Reshaping an antibody against a rhodanese domain

The starting design is an antibody Fv that sits across a mostly helical face of its target, the rhodanese domain of tRNA sulfurtransferase from Vibrio vulnificus. All structures and outcomes here are computed from models of the interface, not measured.

The target sequence: IEEHAVVLDIRSPDEEDDSPLEIDGVEVKHIPFYKLSTQFGDLDQSKTYLLYCARGVMSRLQALYLQEQGFNNVKVYRP

The starting design, numbered sequentially along each chain: VH: QVQLVQSGAEVKKPGASVKVSCKASGYTSTKYLIHWVRQAPGQGLEWMGYILPGSDIIKYNEKFKGKATMTSDTSASTAYMELSSLRSDDTAVYYCARSTLPFFSLAYWGQGTTVTVSS VL: DIVMTQSPSTLSASVGDRVTITCKASQSVYEVLAWYQQKPGKAPKLLISDATKLQSGVPSRFSGSGSGTEFTLTISSLQPDDFATYFCQQGLDEPLTFGQGTKLEIK

Predicted starting complex, target first:
């Protein structure tokens, strides 16, 4: 995990409540996928965000979309 | 600019197969999901699944698993859906559609392909 | 599966009327809800995304409201072009599901 990397948990609030995500030594922020497109630009853009979802499909799609919008600081989280 | 053009109407007998095409233009086809939605005569809309062209991402509504097979040809910017072992209750209009983010609003639709299954 | 239930199933109205169509979800879908208009022989047309976001080219007489489990589509002053069938659709969880539709008919 990069020094300035943040894990961005994009699961729904119910999913996060049912299976909270904690990663030793890594900052974890929570923005559900349905708010991500409007909120990503408000994040600290000096950091790299690693998108997490339970099955990996949503995170791959959201990363592709954000990259298409010109954000280069977003990748998929790979545990 | 985004456009989805589907193949023409099909009349089939029970037991046959049909392959519907959906040609995309006006955007990068490998970056967006293509969904398939069916509408039986006089009925509502029913989501069948999606594919991300050029990838291993394919999801079927369990109701259509084994009936529908979704594929794509990225060199032709075309998605396909094949329906096998056709029955009369497979008679419907089949739409392809591209979602907007967050992944769930279907902003762009093909014109629909009518598949009629009759003895 | 998240069940989407629309009411009414059929609505008769006159040009100029204010009409409201409701959509109820069997569990919370937050704001992840879309509204579509469909005319006979045509593909559905997206009107509203994210419960309230009016799509480009859609007349401002259309509006959406609600969150969680209950949503409404409102047409403030009905026009002849608005007679169609309307569908809500949740996009929170697979399978994506639609309401059964509301047919808006001329009185």
């Amino acid at each position: 995990i990069e020094e300035h990397a943040v894990v961005l948990d994009i699961r729904s609030p119910d999913e996060e409540d049912d299976s909270p995500l904690e990663i030793d030594g890594v900052e974890v922020k929570h923005i559900p996928f349905y708010k991500l497109s409007t909120q990503f630009g408000d994040l600290d853009q000096s950091k790299t965000y690693l998108l997490y979802c339970a099955r990996g499909v949503m995170s791959r799609l959201q990363a592709l979309y954000l990259q298409e919008q010109g954000f280069n600081n977003v990748k998929v989280y790979r545990p | 600019q985004v456009q989805l053009v589907q193949s023409g109407a099909e009349v089939k007998k029970p037991g046959a197969s049909v392959k519907v095409s959906c040609k995309a233009s006006g955007y990068t086809s490998t970056k967006y999901l293509i969904h398939w939605v069916r509408q039986a005569p006089g009925q509502g809309l029913e989501w069948m699944g999606y594919i991300l062209p050029g990838s291993d991402i394919i999801k079927y509504n369990e109701k259509f698993k084994g009936k529908a097979t979704m594929t794509s040809d990225t060199s032709a910017s075309t998605a396909y859906m094949e329906l096998s072992s056709l029955r009369s209750d497979d008679t419907a209009v089949y739409y392809c559609a591209r979602s907007t983010l967050p992944f769930f609003s279907l902003a762009y639709w093909g014109q629909g392909t009518t598949v009629t299954v009759s003895s | 599966d998240i069940v989407m239930t629309q009411s009414p199933s059929t609505l008769s109205a006159s040009v100029g009327d204010r009409v409201t169509i409701t959509c109820k979800a069997s569990q919370s879908v937050y704001e992840v809800l879309a509204w579509y208009q469909q005319k006979p022989g045509k593909a559905p047309k997206l009107l509203i995304s994210d419960a309230t976001k009016l799509q480009s080219g859609v007349p401002s007489r259309f509006s959406g409201s609600g969150s969680g489990t209950e949503f409404t589509l409102t047409i403030s002053s009905l026009q002849p072009d608005d007679f169609a069938t309307y569908f809500c659709q949740q996009g929170l969880d697979e399978p994506l599901t639609f309401g059964q539709g509301t047919k808006l008919e001329i009185k």

VH covers a hydrophobic stretch of the target, with its Leu33 and Leu52 against Leu61, its Leu101 against Tyr65, and its Phe103 and Phe104 against Met58. Salt bridges join VH Lys31 to target Glu68 and VH Asp56 to target Arg60. VL gathers Tyr30, Glu31, Val32 and Leu92 around target Tyr34. Each step below alters the best design so far, called the parent.

Step 1 grafts VH Y50A and VH L52N onto the starting design, and its predicted grip on the target loosens. VH Tyr50 grazes target Val57, whereas alanine makes no lasting contact. VH Leu52 rests on target Leu61, which the polar asparagine hardly reaches. VH Tyr32 gains a hydrogen bond to target Glu68, but the VH Asp56 salt bridge to target Arg60 disappears. The lost packing and charge pairing probably outweigh that gain, and the parent stays.

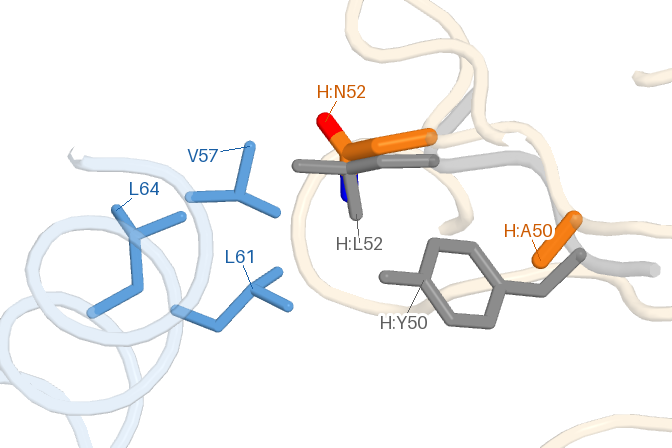
VH L52N and Y50A are shown near target Val57, Leu61 and Leu64, with old side chains in gray, new ones in orange and target residues in blue. These views use one predicted model apiece and draw its polar contacts as dashes; a bond that most other predictions lack is treated as absent in the text.

Step 2 evaluates VH F103L with VL L92F. This binder is predicted to bind more strongly than the parent. VH position 103 gives up its contact with target Met58, while VL Phe92 keeps the leucine's contacts with target Phe33 and Tyr34 and extends to Ser12. A broad ring plausibly suits this aromatic patch, although the two replacements cannot be credited separately. Both are carried forward.

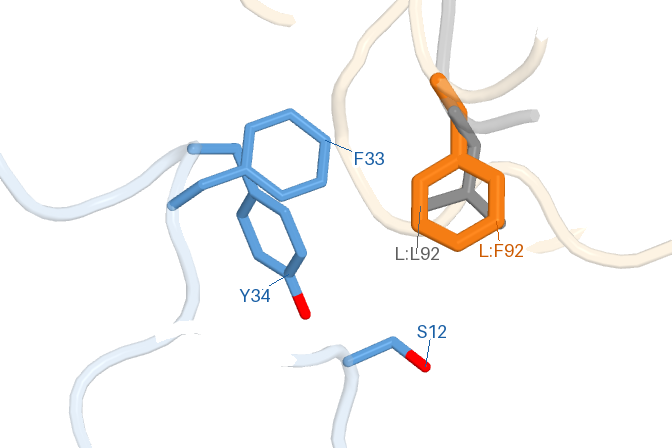
VL L92F is shown with target Ser12, Phe33 and Tyr34.

In step 3, binding with VH L52I and VH L103H is predicted to worsen. In this parent VH Leu52 lies against target Leu64; isoleucine, which branches closer to the backbone, only brushes Leu61. VH His103 gains packing against target Tyr34 and a hydrogen bond to its backbone, where leucine has no stable partner. Those gains may not repay the lost packing at VH 52 or the cost of taking a polar ring out of water. Neither replacement is kept.

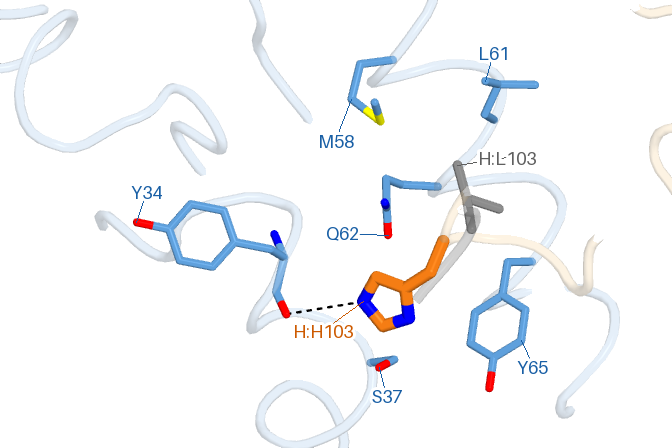
VH L103H is shown among target Tyr34, Ser37, Met58, Leu61, Gln62 and Tyr65.

For step 4, VH L101H with VH L103I, no real effect on affinity is expected. Histidine at VH 101 leans on target Tyr65 as leucine does, and VH Ile103 picks up target Tyr34. Meanwhile the parent's salt bridge between VL Glu31 and target Lys35 is lost. The gain and loss may cancel, and the parent is retained.

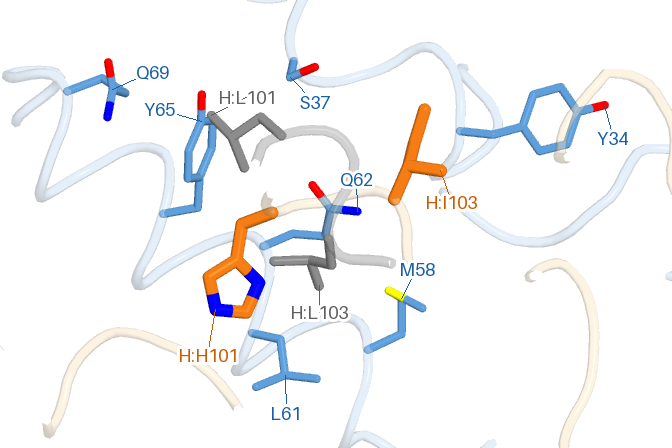
VH L101H and L103I are shown with target residues including Tyr34, Met58, Leu61 and Tyr65.

What VH I57W produces in step 5 is weaker predicted binding. VH Ile57 lies along target Arg60, and tryptophan spreads further, over Val57 and Leu61 as well. However, neighboring VH Asp56 loses its salt bridge to that arginine. The bulky ring seems to buy extra surface at the expense of a more useful charge pair, so isoleucine stays.

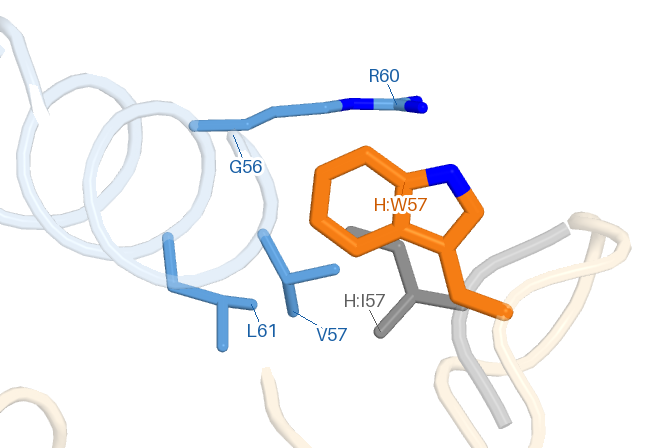
VH I57W is shown beside target Gly56, Val57, Arg60 and Leu61.

Putting VH L33Y and VL E31D onto the parent in step 6 greatly loosens its modelled grip. In the parent, VH Leu33 meets target Leu61, and VL Glu31 touches target Tyr34 while pairing with Lys35. The variant cannot be placed reliably on the target, so its contacts offer no explanation. Tyrosine may be too large or aspartate too short, and both are dropped.

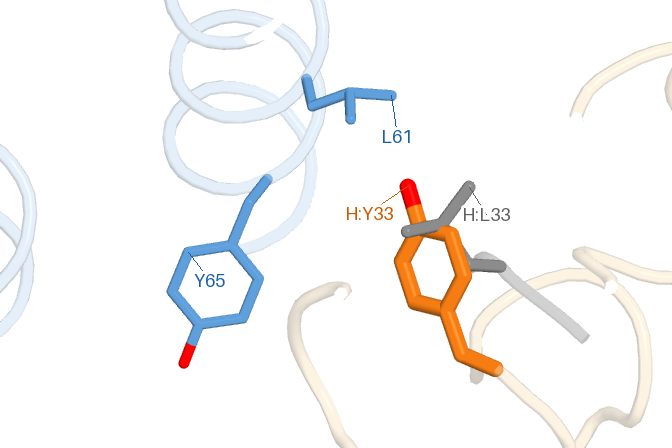
VH L33Y is shown with target Leu61 and Tyr65.

Step 7 tests VH T30S with VL E31K, and this binder is expected to bind more weakly than the parent. Serine loses the faint touch of VH Thr30 on target Leu64. Lysine at VL 31 loses both the packing on target Tyr34 and the salt bridge to Lys35. Reversing the charge near a target lysine looks like the larger problem, though it is not tested alone. The parent stands.

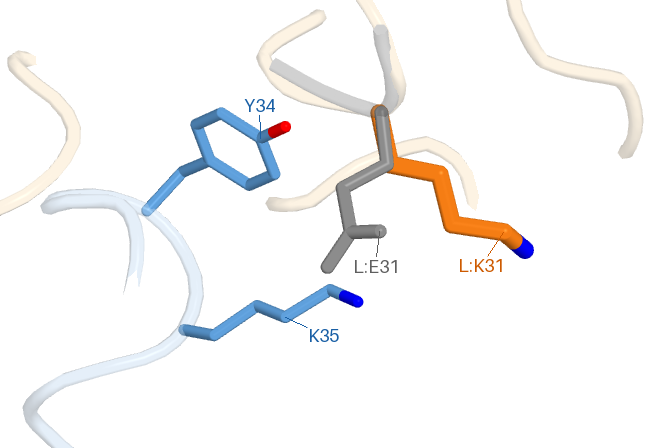
VL E31K is shown next to target Tyr34 and Lys35.

With VH L52Q and VH D56S in step 8, computed binding worsens. VH Leu52 sits against target Leu64, while glutamine only skims Leu61 and Leu64. Serine at VH 56 has no charge to offer target Arg60, and the salt bridge goes. As in step 1, hydrophobic packing and this charge pair are lost together, so either could be responsible. The pair is discarded.

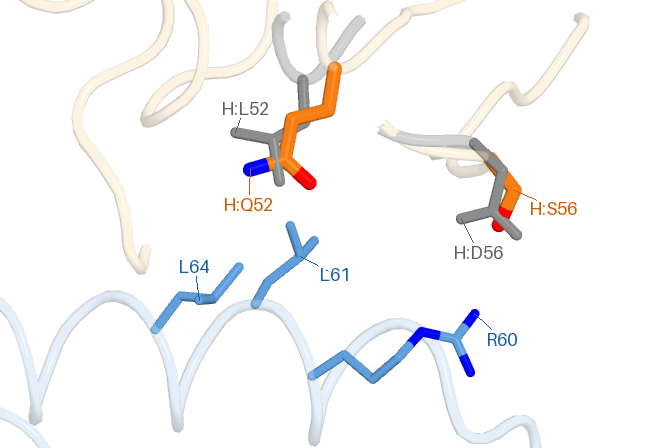
VH L52Q and D56S are shown with target Arg60, Leu61 and Leu64.

In step 9, the predicted effect of VH P102A on affinity is beneficial. VH Pro102 makes only glancing contact with target Ser37. Alanine settles against target Tyr65 and forms a backbone hydrogen bond to Gln62, while adjacent VH Leu101 gains target Leu64. Proline restricts the backbone and has no amide hydrogen to donate, so removing it probably lets this CDR-H3 loop fit the helix more closely. This design becomes the parent.

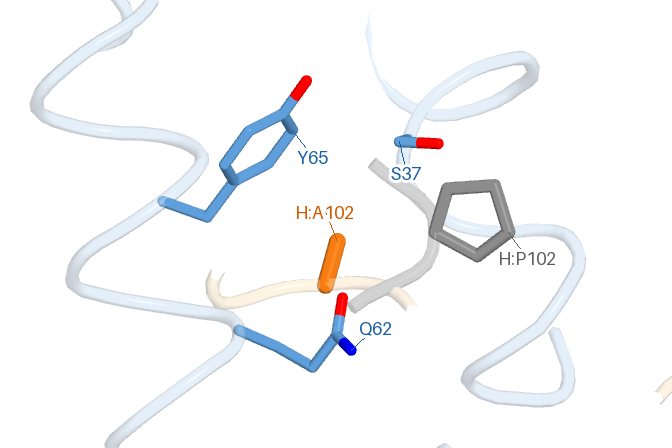
VH P102A is shown with target Ser37, Gln62 and Tyr65.

In step 10, VH Y50D and VL F92S produce much weaker predicted binding. Aspartate loses the light contacts of VH Tyr50 with target Val57 and Leu61. VL Phe92 covers target Ser12, Phe33 and Tyr34, but serine scarcely reaches Phe33. Trading aromatic rings for small polar groups likely leaves hydrophobic surface poorly covered under both chains. Neither replacement survives.

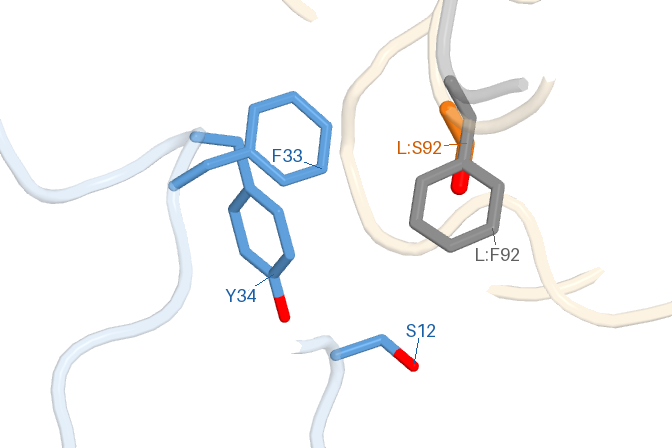
VL F92S is shown beside target Ser12, Phe33 and Tyr34.

Step 11 grafts VH A102Y onto the parent and loosens its computed grip. The tyrosine touches and hydrogen-bonds to target Ser37, but gives up alanine's backbone bond to Gln62 and its packing on Tyr65. VH Leu101 also loses target Leu61. Simply being free of proline is apparently not enough: the side chain seems to need to be small for the loop to sit close. Alanine remains.

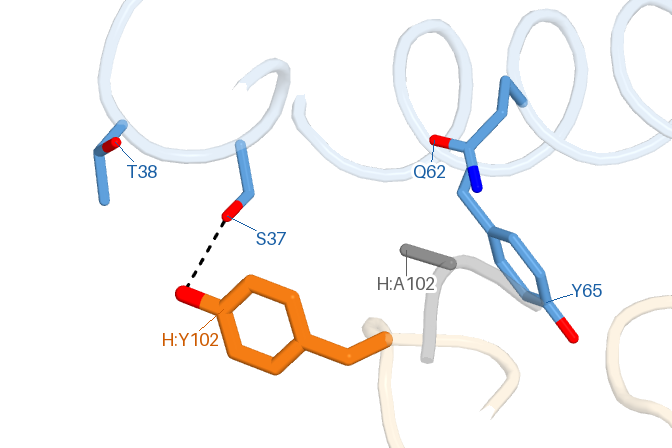
VH A102Y is shown among target Ser37, Thr38, Gln62 and Tyr65.

Step 12 evaluates VH A102Y together with VL Y30W. This binder is predicted to bind far more weakly than the parent. VH Tyr102 again trades target Gln62 and Tyr65 for Ser37, and VH Leu101 loses target Leu61 and Leu64, though VH Leu52 picks up the latter. Tryptophan at VL 30 keeps target Pro13 and Tyr34 but loses Ser12 and the hydrogen bonds to the side chain and backbone of Asp14. The drop exceeds that of A102Y alone, suggesting that the polar contacts of VL Tyr30 matter. The parent is unchanged.

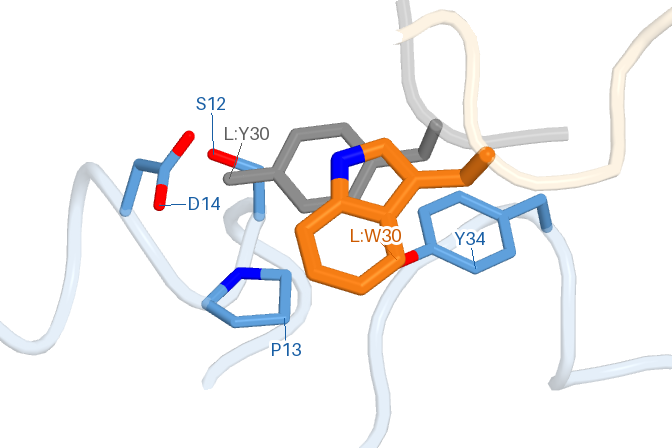
VL Y30W is shown with target Ser12, Pro13, Asp14 and Tyr34.

In step 13, binding with VH K31H and VH A107D is predicted to improve. VH His31 still rests against target Glu68 but lacks lysine's salt bridge, and VH 107 has no persistent target contact as either residue. Elsewhere, VH Thr100 gains packing on target Tyr65. An indirect adjustment of CDR-H3 is possible, but the contacts do not clearly explain the result. Both replacements enter the parent.

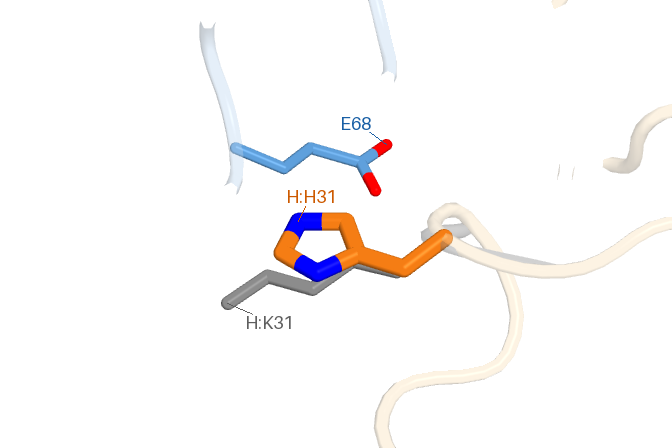
VH K31H is shown beside target Glu68.

The expected effect of VL E31Y and VL V32M on affinity, in step 14, is strongly detrimental. Both original residues lie against target Tyr34, and both new ones do too. The tyrosine adds a hydrogen bond to its backbone, and the methionine reaches target Phe33, while VH Thr100 loses target Tyr65. These contacts hardly account for so large a drop, though extra bulk in VL might disturb how VH sits. The pair is set aside.

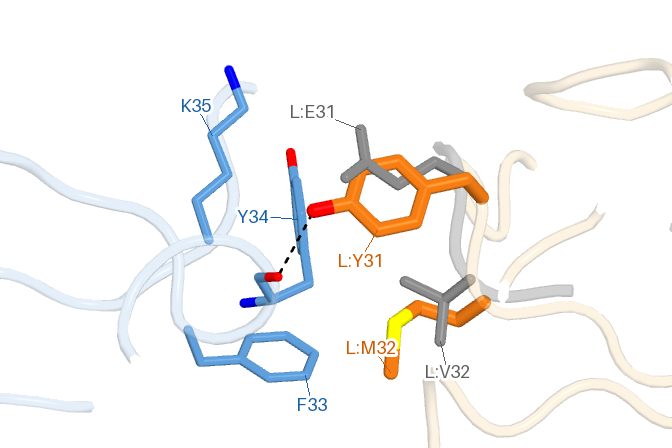
VL E31Y and V32M are shown with target Phe33, Tyr34 and Lys35.

What VH T100I and VL V32Y produce in step 15 is far weaker modelled binding. The parent has VH Thr100 on target Tyr65 and VL Val32 on target Tyr34, but the variant's position is too uncertain to read contacts from. Crowding at VL 32 would fit both this step and the previous one, although each includes another replacement. The parent is kept.

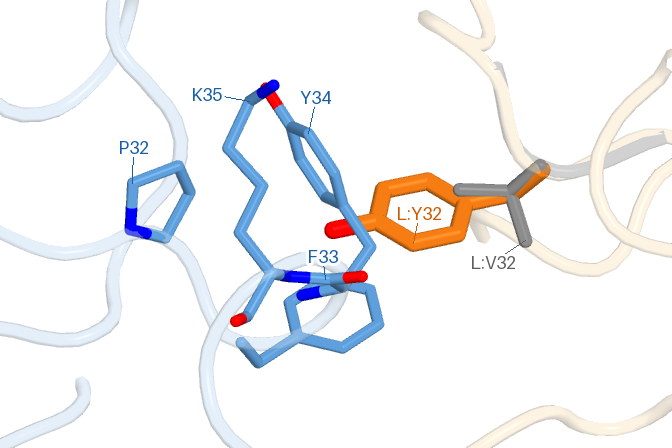
VL V32Y is laid onto the parent's pose near target Pro32, Phe33, Tyr34 and Lys35.

Step 16 adds VH Y50H and VL E31L to the parent, and the predicted grip loosens. Histidine loses the slight contacts of VH Tyr50 with target Val57 and Leu61, and leucine fails to keep VL Glu31's contact with target Tyr34. VH Lys59 also leaves target Val57 and ends up near Arg55, where the like charges may repel. Neither replacement is carried forward.

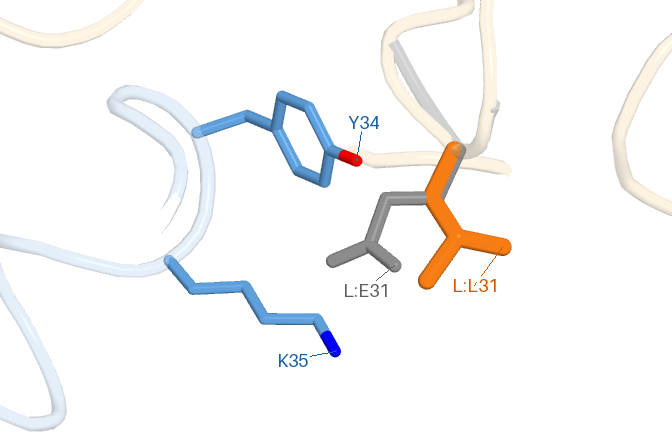
VL E31L is shown with target Tyr34 and Lys35.

Step 17 tests VL Y30T with VL F92E, giving a binder expected to bind much more weakly than the parent. Both original rings contact target Ser12 and Tyr34, and VL Tyr30 also hydrogen-bonds to target Asp14. No dependable pose emerges for the variant. A short polar residue and an acid probably cannot replace that aromatic cover, and the parent stays.

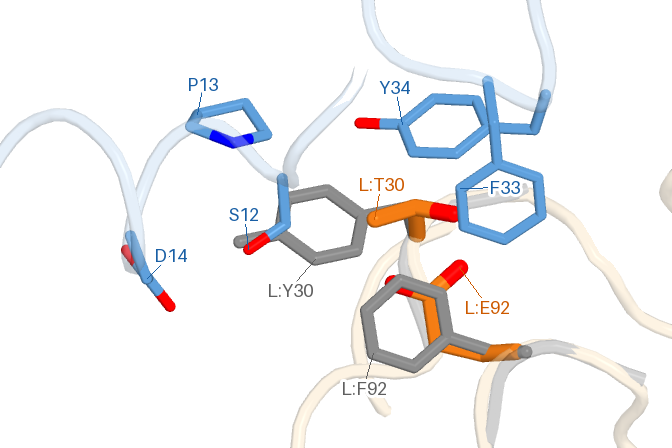
VL Y30T and F92E are laid onto the parent's pose beside target Ser12, Pro13, Asp14, Phe33 and Tyr34.

The best design overall comes from step 13 and carries VH K31H, P102A, F103L and A107D, plus VL L92F. It is predicted to bind far better than the start, and its interface is modelled with confidence.

Its sequence: VH: QVQLVQSGAEVKKPGASVKVSCKASGYTSTHYLIHWVRQAPGQGLEWMGYILPGSDIIKYNEKFKGKATMTSDTSASTAYMELSSLRSDDTAVYYCARSTLALFSLDYWGQGTTVTVSS VL: DIVMTQSPSTLSASVGDRVTITCKASQSVYEVLAWYQQKPGKAPKLLISDATKLQSGVPSRFSGSGSGTEFTLTISSLQPDDFATYFCQQGFDEPLTFGQGTKLEIK

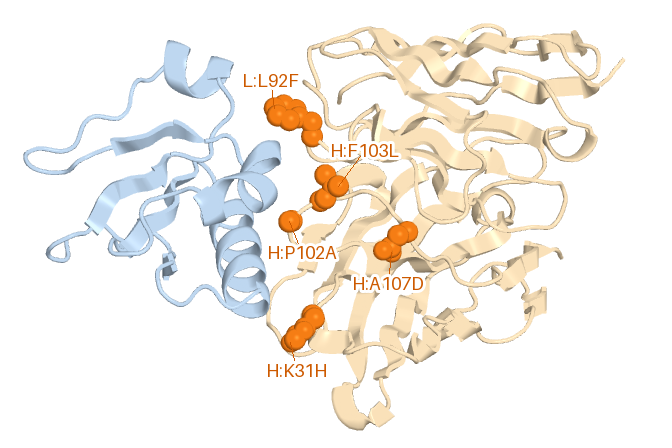
The whole final complex is shown with the target in pale blue, the binder in pale orange and side chains that differ from the start as orange spheres.

Around target Phe33 and Tyr34, the predictions favor aromatic cover from VL: phenylalanine at 92, and tyrosine at 30, where it can also hydrogen-bond to target Asp14. They favor keeping VL Glu31 and the compact Val32, with the caveat that these were only changed in pairs. VL Asp93 adds a salt bridge to target Arg55.

Along the target helix from Val57 to Glu68, the predictions favor hydrophobic packing from VH Leu33, Ile57, Leu101 and Phe104, with VH Tyr50 and Leu52 left in place. A small residue at VH 102 lets its backbone reach target Gln62, VH Thr100 and His31 rest on target Tyr65 and Glu68, and an acid at VH 56 pairs with target Arg60. They argue against swapping the hydrophobic cover for small polar groups, placing positive charge near target Lys35 or Arg55, and adding bulk at VH 57, VH 102 or VL 32, even when it brings new contacts.